# A Helical Minibinder for Bacterial Large Ribosomal Subunit Protein uL23

Target, uL23: MKDPRDIIKRPVITEETSELMANKRYVFEVDLRANKTEIKSAIEQIFKVKVTNVNTSRMPAKPKRYGRHSGYTSEWKKAFVTLSADSKELEFFESV

Starting binder: DEYYLYYFDLREDLRDLRRLARIYERRRRRMSPRERRRKIRQMRSEVRLLKAMAKRFLDPEDAERFNRELDEIYRKLKRVLR

Structure prediction before any mutation:
Amino acid sequence: MKDPRDIIKRPVITEETSELMANKRYVFEVDLRANKTEIKSAIEQIFKVKVTNVNTSRMPAKPKRYGRHSGYTSEWKKAFVTLSADSKELEFFESV
Amino acid sequence: DEYYLYYFDLREDLRDLRRLARIYERRRRRMSPRERRRKIRQMRSEVRLLKAMAKRFLDPEDAERFNRELDEIYRKLKRVLR
């Protein structure tokens, strides 16, 4: 099994995904080959939370990036992760 | 090296967060006080999420620097939307 850091690449940060956080739903960009079980396990390990549901969606390649490291990458996978109602939002690190 | 990739991914996330904050700031006049408080809470949640990622993936010095940038974004948004 892959290291959780190789499975969970980055959060998806948009207006839409920010709205989902109120309902304990989070959206991440994940490794294209990762399955729901691997994604659930990775999130639980990284953030010390309990995941009740994972849905995935395959997304078309991103059309840009320039200058830096080229990333025209191919398809990517989006994961919608729902935390349990008992999970304490954002209690996995010290307060701000 | 893999560290470099993690570092640059987090820099992109920071840029995305700044973009989101600017959107909320520009829409301030069209928001009710309740909506403003909700956007402040959402930004706080995003900041906490990125701090957790930085703590797990970056060296302490780099993580502290990212955390300071994250705090600046949050404080400014709070001040503007209050």

The site on uL23 combined a nonpolar patch, including Pro11, Ile13, Met21, Phe28 and Phe47, with charged borders formed by Arg5, Asp6, Arg10, Glu15 and Glu19. The binder's first helix made salt bridges to target Arg10 and Glu15, while its second laid Leu49, Leu50, Ala52 and Met53 against the patch.

All structures and binding changes described here were computed, not measured. Each trial began from the best design so far, and its mutations were carried forward only if predicted binding improved.

## The target helix bearing Glu15 and Ser18

Trial 1 introduced p.Gln42Phe into the binder. Predicted affinity for the target worsened greatly. Binder Gln42, on the second helix, had only grazed target Ser18, Glu19 and Met21, and the variant could not be placed reliably. A bulky ring may have been a poor match for this largely polar spot.

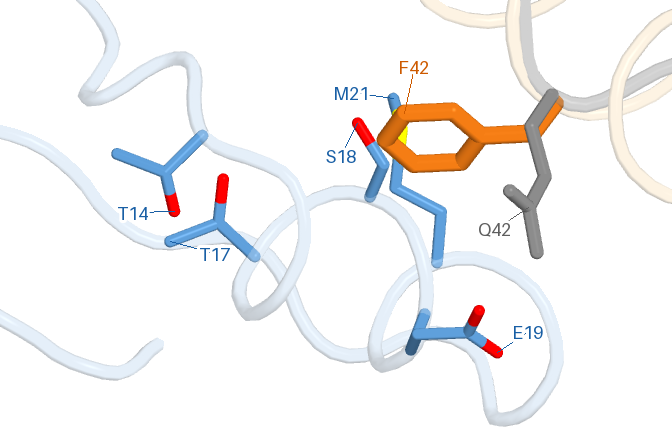
Mutation p.Gln42Phe overlaid on the earlier pose near target Ser18, Glu19 and Met21, with the old side chain gray, the new one orange and target residues blue. Dashes in these pictures mark polar contacts in a single prediction; a bond that most other predictions lack is treated as absent in the text.

In trial 2, p.Ile23Arg likely lost on binding to the best design so far, by a wide margin. Binder Ile23, on the first helix, had rested against target Glu15. Arginine could in principle pair with that acid, but no dependable binding arrangement emerged. A nearby opposite charge was evidently not enough.

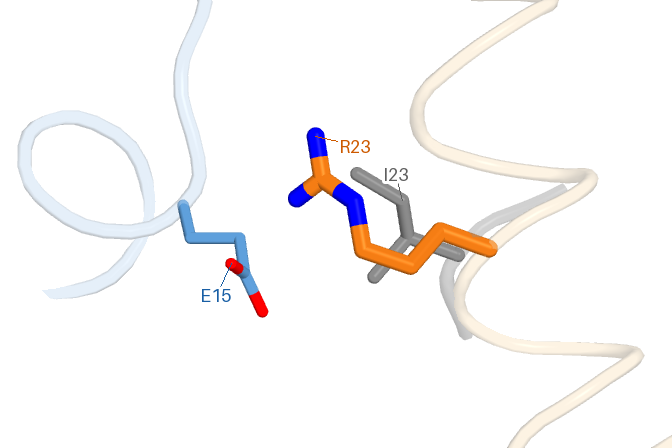
Mutation p.Ile23Arg overlaid on the earlier pose beside target Glu15.

The binder of trial 3, with p.Leu20Lys, p.Ile23Phe and p.Leu49Pro, was predicted to be much weaker than the best design so far. Binder Leu20 and Ile23 had contacted target Glu15, and binder Leu49 had lain against target Pro11, Phe28 and Phe47. The variant's placement was uncertain. Proline, which lacks the amide hydrogen needed within a helix, was a plausible cause, though it was not tested alone.

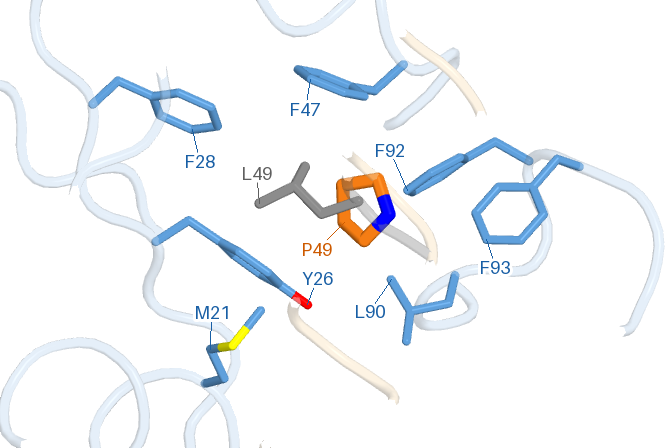
Mutation p.Leu49Pro overlaid on the earlier pose near target Tyr26, Phe28 and Phe47.

## Target Arg5 and the aromatic patch

Trial 4 made p.Phe57Met, and the binder was expected to bind about as before. Methionine leaned on target Arg5 as phenylalanine had, although binder Asp13 lost contact with target Pro11. A flexible nonpolar chain apparently could stand in for the ring at this second-helix position.

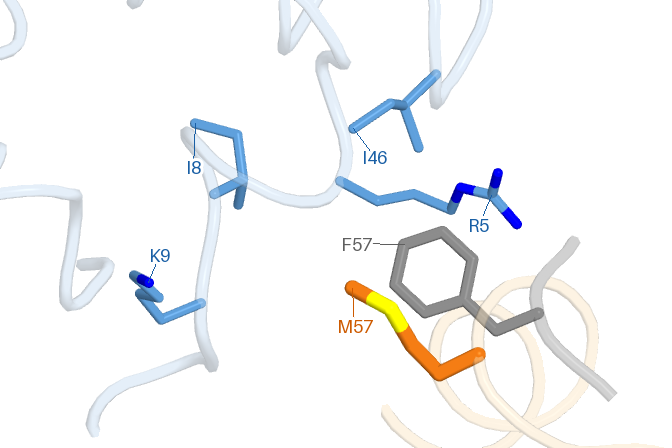
Mutation p.Phe57Met near target Arg5, Ile8 and Ile46.

Trial 5 combined p.Leu17Ile and p.Phe57Glu. Computed affinity fell sharply. Binder Leu17 had just brushed target Ile13, while binder Phe57 had covered part of target Arg5; the new complex could not be modelled with confidence. Replacing a packing surface with an acid may have been costly, as may the altered branching in the first helix.

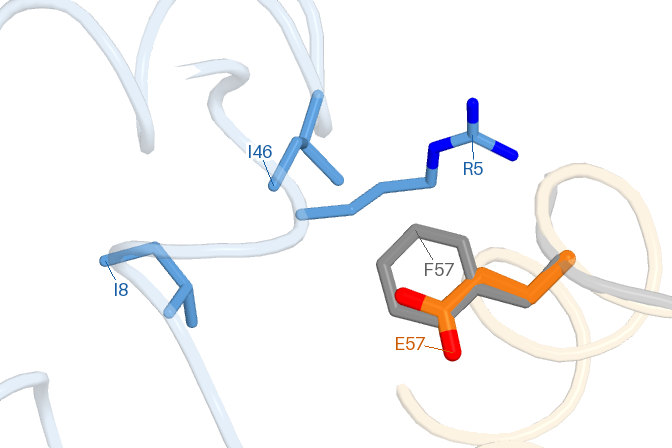
Mutation p.Phe57Glu overlaid on the earlier pose near target Arg5, Ile8 and Ile46.

Against the best design so far, p.Tyr24Leu with p.Ala52Gly, in trial 6, was predicted to lose heavily on binding. Binder Tyr24 had scarcely reached target Ser18, whereas binder Ala52 had fitted against target Phe47 and Phe92. No reliable placement was found. Glycine removes a methyl group and tends to loosen helices, but losing the tyrosine could also have disturbed the fold.

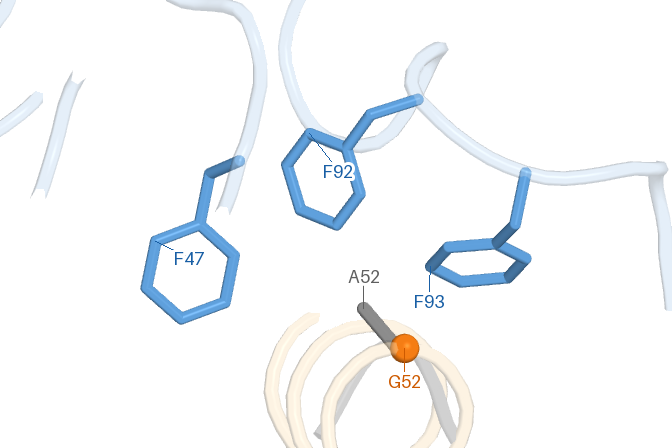
Mutation p.Ala52Gly overlaid on the earlier pose near target Phe47, Phe92 and Phe93.

In trial 7, the binder with p.Arg27Asn, p.Ser45Trp and p.Arg56Trp was comparable in modelled affinity to the best design so far. Binder Trp45 kept serine's contact with target Met21, reached target Phe92 and Phe93, and hydrogen-bonded to target Tyr26. Binder Trp56 gave up a hydrogen bond to the target Gln45 backbone but added packing against target Pro4 and Arg5. Binder position 27 lost its salt bridge to target Glu15. Gains and losses may have cancelled.

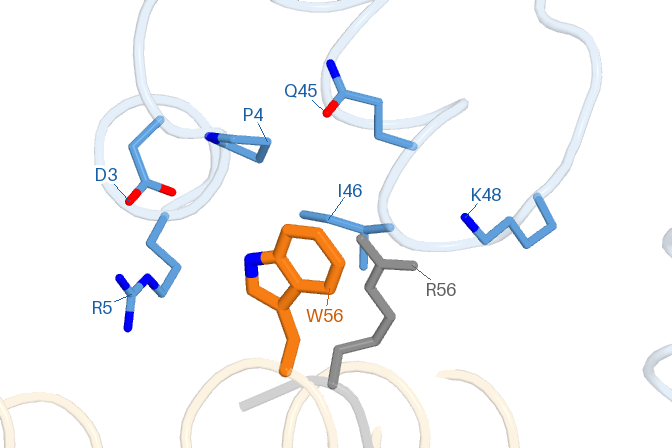
Mutation p.Arg56Trp near target Pro4, Arg5 and Ile46.

Trial 8 made p.Leu49Ile and p.Arg56Leu, and the binder was predicted to bind far more readily. Binder Ile49 retained target Pro11 and Phe47 as neighbours, exchanging target Phe28 for Tyr26 and Phe92. Binder Leu56 lay against target Arg5 and Ile46, shedding both arginine's backbone hydrogen bond and its positive charge near target Lys48. Binder Gln42 also gained a hydrogen bond to the target Ser18 backbone. Better packing or reduced repulsion could explain the result; both mutations were carried forward.

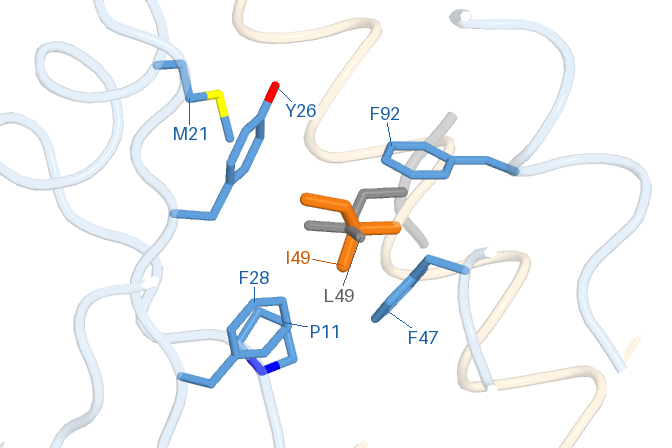
Mutation p.Leu49Ile among target Pro11, Tyr26, Phe47 and Phe92.

Trial 9 introduced p.Tyr6Arg, p.Ala52Thr and p.Phe57Tyr. Predicted affinity improved, and all three were retained. Where tyrosine had hardly met target Asp6, binder Arg6 formed a salt bridge to it and hydrogen-bonded to the target Arg5 backbone. Binder Tyr57 preserved the ring's packing and added hydrogen bonds to the backbone of target Arg5 and Ile8. Binder Thr52, like alanine, touched target Phe47. The new polar contacts probably helped, but individual contributions were not separated.

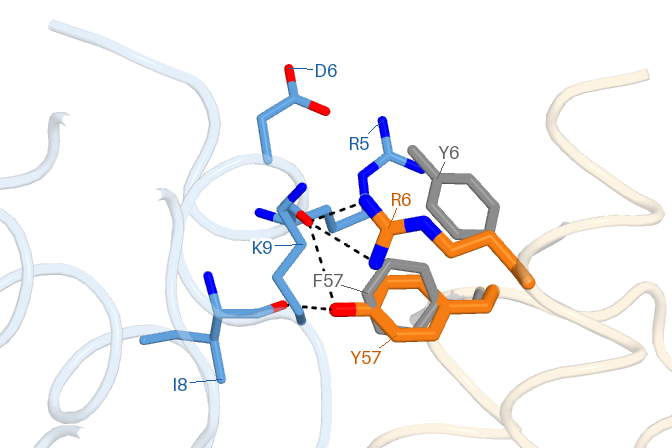
Mutations p.Phe57Tyr and p.Tyr6Arg near target Arg5, Asp6 and Ile8.

## Target Arg10 and the borders of the patch

In trial 10, p.Glu12Ile with p.Glu46Ile roughly tied the best design so far on predicted binding. Binder position 12 lost its salt bridge to target Arg10, but binder Asp16 gained one, perhaps compensating. Binder Ile46 kept glutamate's packing against target Ile13 and Met21, without the hydrogen bond to target Ser18. Neither acid appeared indispensable.

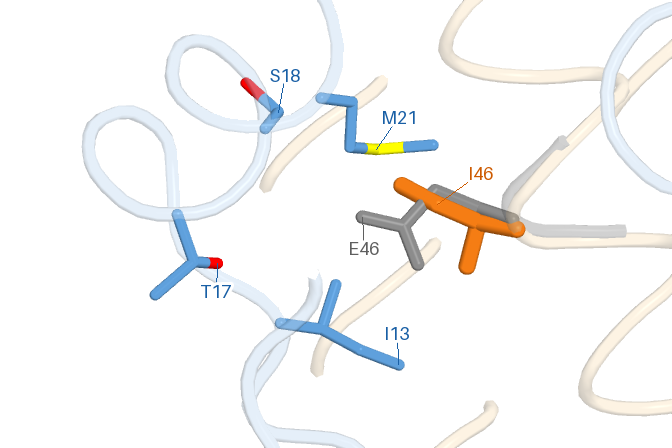
Mutation p.Glu46Ile near target Ile13, Ser18 and Met21.

The binder of trial 11, with p.Glu12Gln and p.Arg48Trp, was computed to be about as strong as the best design so far. Neutral binder Gln12 only skimmed target Arg10, with which glutamate had paired. Binder Trp48 rested on target Phe47, replacing arginine's packing and backbone hydrogen bond with target Phe92. Trading these polar contacts for aromatic packing brought no evident advantage.

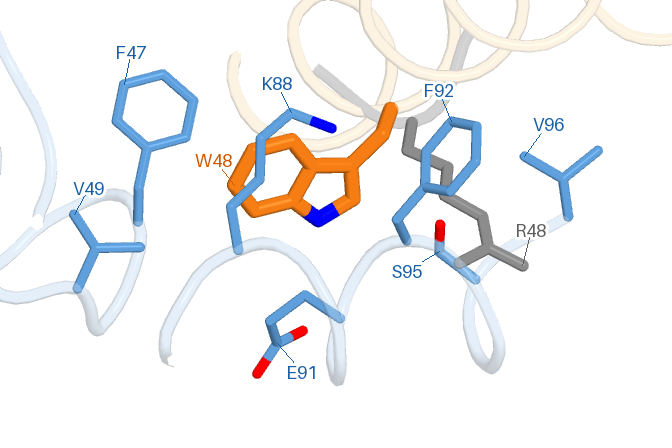
Mutation p.Arg48Trp near target Phe47 and Phe92.

Trial 12 made p.Gln42Phe in the updated design, and the binder was expected to bind much less readily. The ring lay against target Thr17, Ser18 and Met21, but glutamine's hydrogen bond to the Ser18 backbone disappeared. Binder Glu46 also lost its packing against target Ile13 and Met21. Together with trial 1, this suggested that phenylalanine disturbed the local fit by more than its own contacts could repay.

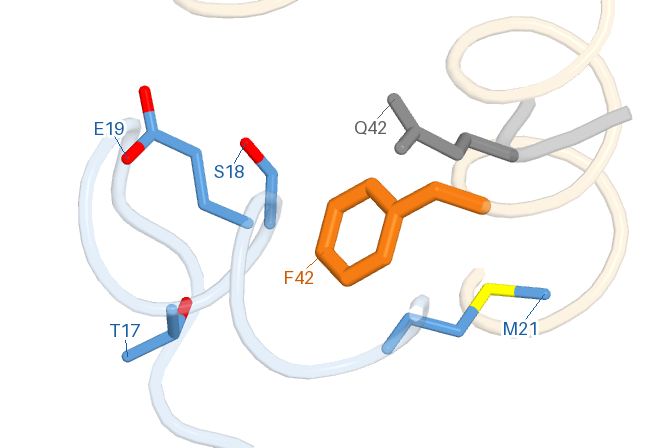
Mutation p.Gln42Phe near target Thr17, Ser18 and Met21.

Trial 13 combined p.Tyr24Phe and p.Leu56Ala. Modelled affinity was roughly maintained. Binder position 24 stayed at the fringe of the site, while binder Ala56 lost leucine's packing against target Arg5 and Ile46. This tolerance hinted that any benefit at position 56 in trial 8 owed more to removing arginine than to adding leucine.

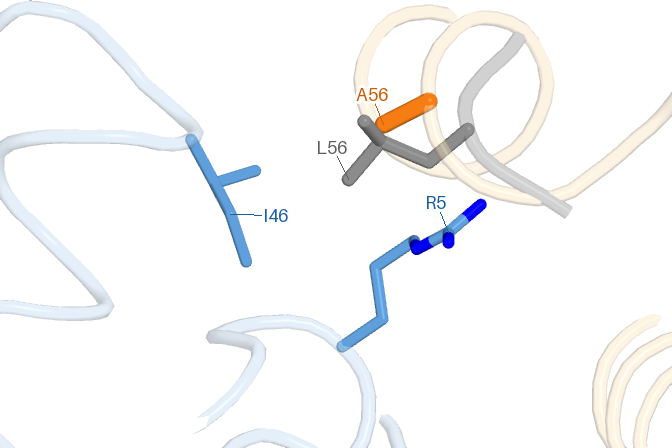
Mutation p.Leu56Ala beside target Arg5 and Ile46.

Against the best design so far, p.Arg6Gln, p.Leu50Tyr and p.Thr52Gln, in trial 14, together lost on predicted binding. Binder Gln6 hydrogen-bonded to the target Lys9 backbone, abandoning arginine's links to target Arg5 and Asp6. Binder Tyr50 kept leucine's contacts with target Pro11 and Ile13, and binder Gln52 reached beyond target Phe47 to Ile46 and Phe92. Meanwhile, the first helix lost packing against target Arg10 and Ile13. The missing salt bridge or the added bulk might have been responsible.

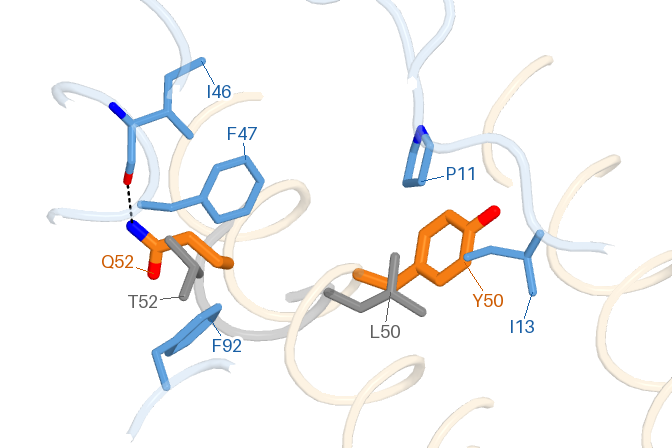
Mutations p.Thr52Gln and p.Leu50Tyr near target Pro11, Ile13, Ile46 and Phe47.

In trial 15, the binder with p.Asp13Ala was predicted to be stronger than the best design so far, and the mutation was kept. Binder Asp13, on the first helix, had formed a salt bridge with target Arg10. Alanine gave this up, yet still packed against Arg10 and now met target Pro11. Binder Arg6 also shifted, gaining a salt bridge to target Asp3 and losing its backbone hydrogen bond. Stripping water from a carboxylate is costly, so a methyl group may have suited this close approach better, especially with other binder acids near target Arg10.

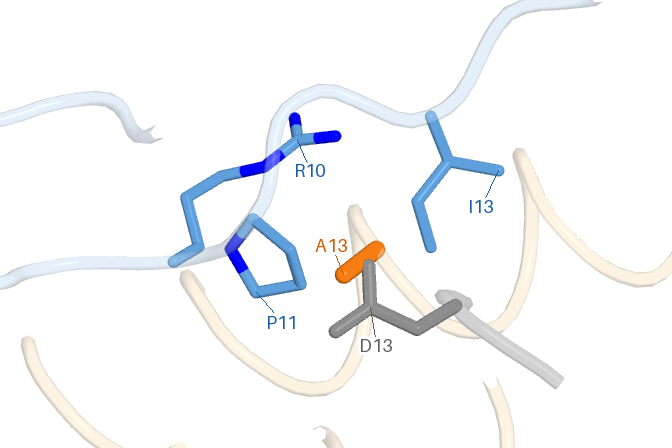
Mutation p.Asp13Ala near target Arg10, Pro11 and Ile13.

## The target's acidic helix and the surface around Pro11

Trial 16 made p.Arg27Lys, p.Arg38Asp and p.Ile49Val, and the binder was expected to bind much as before. Binder Lys27 preserved the salt bridge to target Glu15, whereas binder Asp38 lost the one to target Glu19. Binder Val49 no longer reached target Tyr26 but kept target Pro11, Phe28, Phe47 and Phe93. The smaller branched side chain apparently covered enough of the patch.

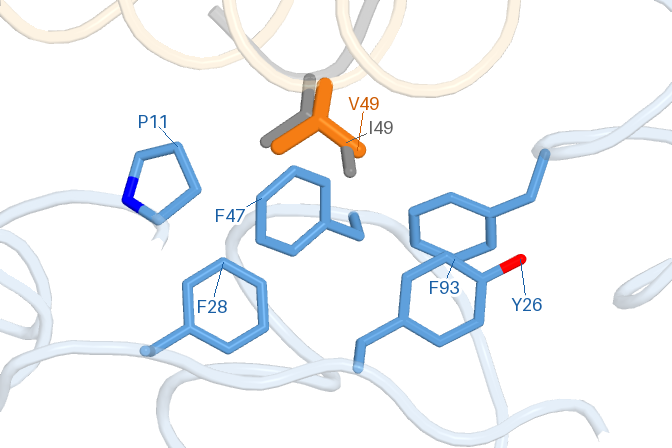
Mutation p.Ile49Val among target Pro11, Tyr26, Phe28, Phe47 and Phe93.

Trial 17 introduced p.Leu20Thr and p.Leu50Val. Computed affinity was essentially unchanged. Binder Leu20 had lain against target Thr14 and Glu15, and binder Leu50 against target Pro11; their shorter replacements made only glancing contact. New packing by binder Ile23 against target Glu15, and binder Met53 against target Arg10, may have made up the difference.

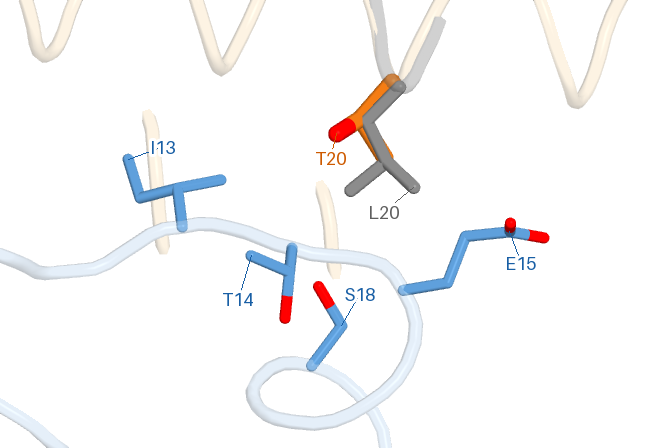
Mutation p.Leu20Thr near target Ile13, Thr14 and Glu15.

## The interface as a whole

The best design overall came from trial 15 and was predicted to bind far better than the start, with a confidently modelled interface. It carried p.Tyr6Arg, p.Asp13Ala, p.Leu49Ile, p.Ala52Thr, p.Arg56Leu and p.Phe57Tyr.

Final binder: DEYYLRYFDLREALRDLRRLARIYERRRRRMSPRERRRKIRQMRSEVRILKTMAKLYLDPEDAERFNRELDEIYRKLKRVLR

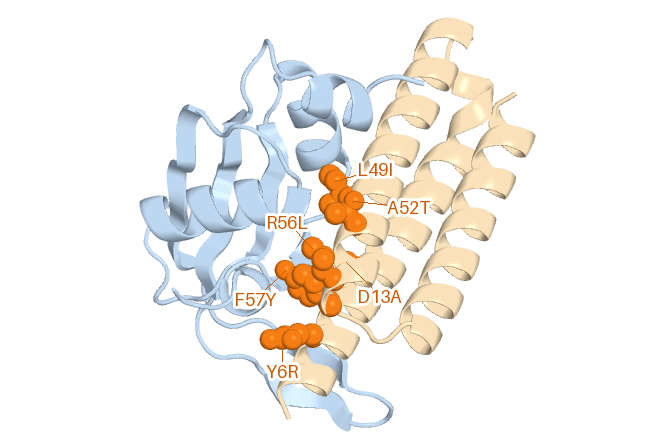
The whole final complex, with the target pale blue, the binder pale orange and side chains that differ from the start as orange spheres.

The predictions favored a nonpolar centre on the binder's second helix: a branched aliphatic residue at position 49 and, beside it, Met53, which was never varied, both covering target Pro11 and Phe47. Near target Arg5, they favored an uncharged residue at binder position 56 and a tyrosine at 57 that could both pack and hydrogen-bond, together with arginine at binder position 6 facing target Asp3 and Asp6. These preferences came mostly from combined mutations. The only isolated gain was alanine in place of aspartate at binder position 13, against target Arg10 and Pro11.

At the borders, the favored design set binder Glu12 and Asp16 against target Arg10, and binder Arg27, Arg38 and Lys39 against target Glu15 or Glu19, although some of these salt bridges appeared dispensable. The predictions argued most directly against phenylalanine at binder position 42, where glutamine fitted, and arginine in place of binder Ile23. Less certainly, because other mutations accompanied them, they argued against proline at binder position 49, glycine at 52 and glutamate at 57.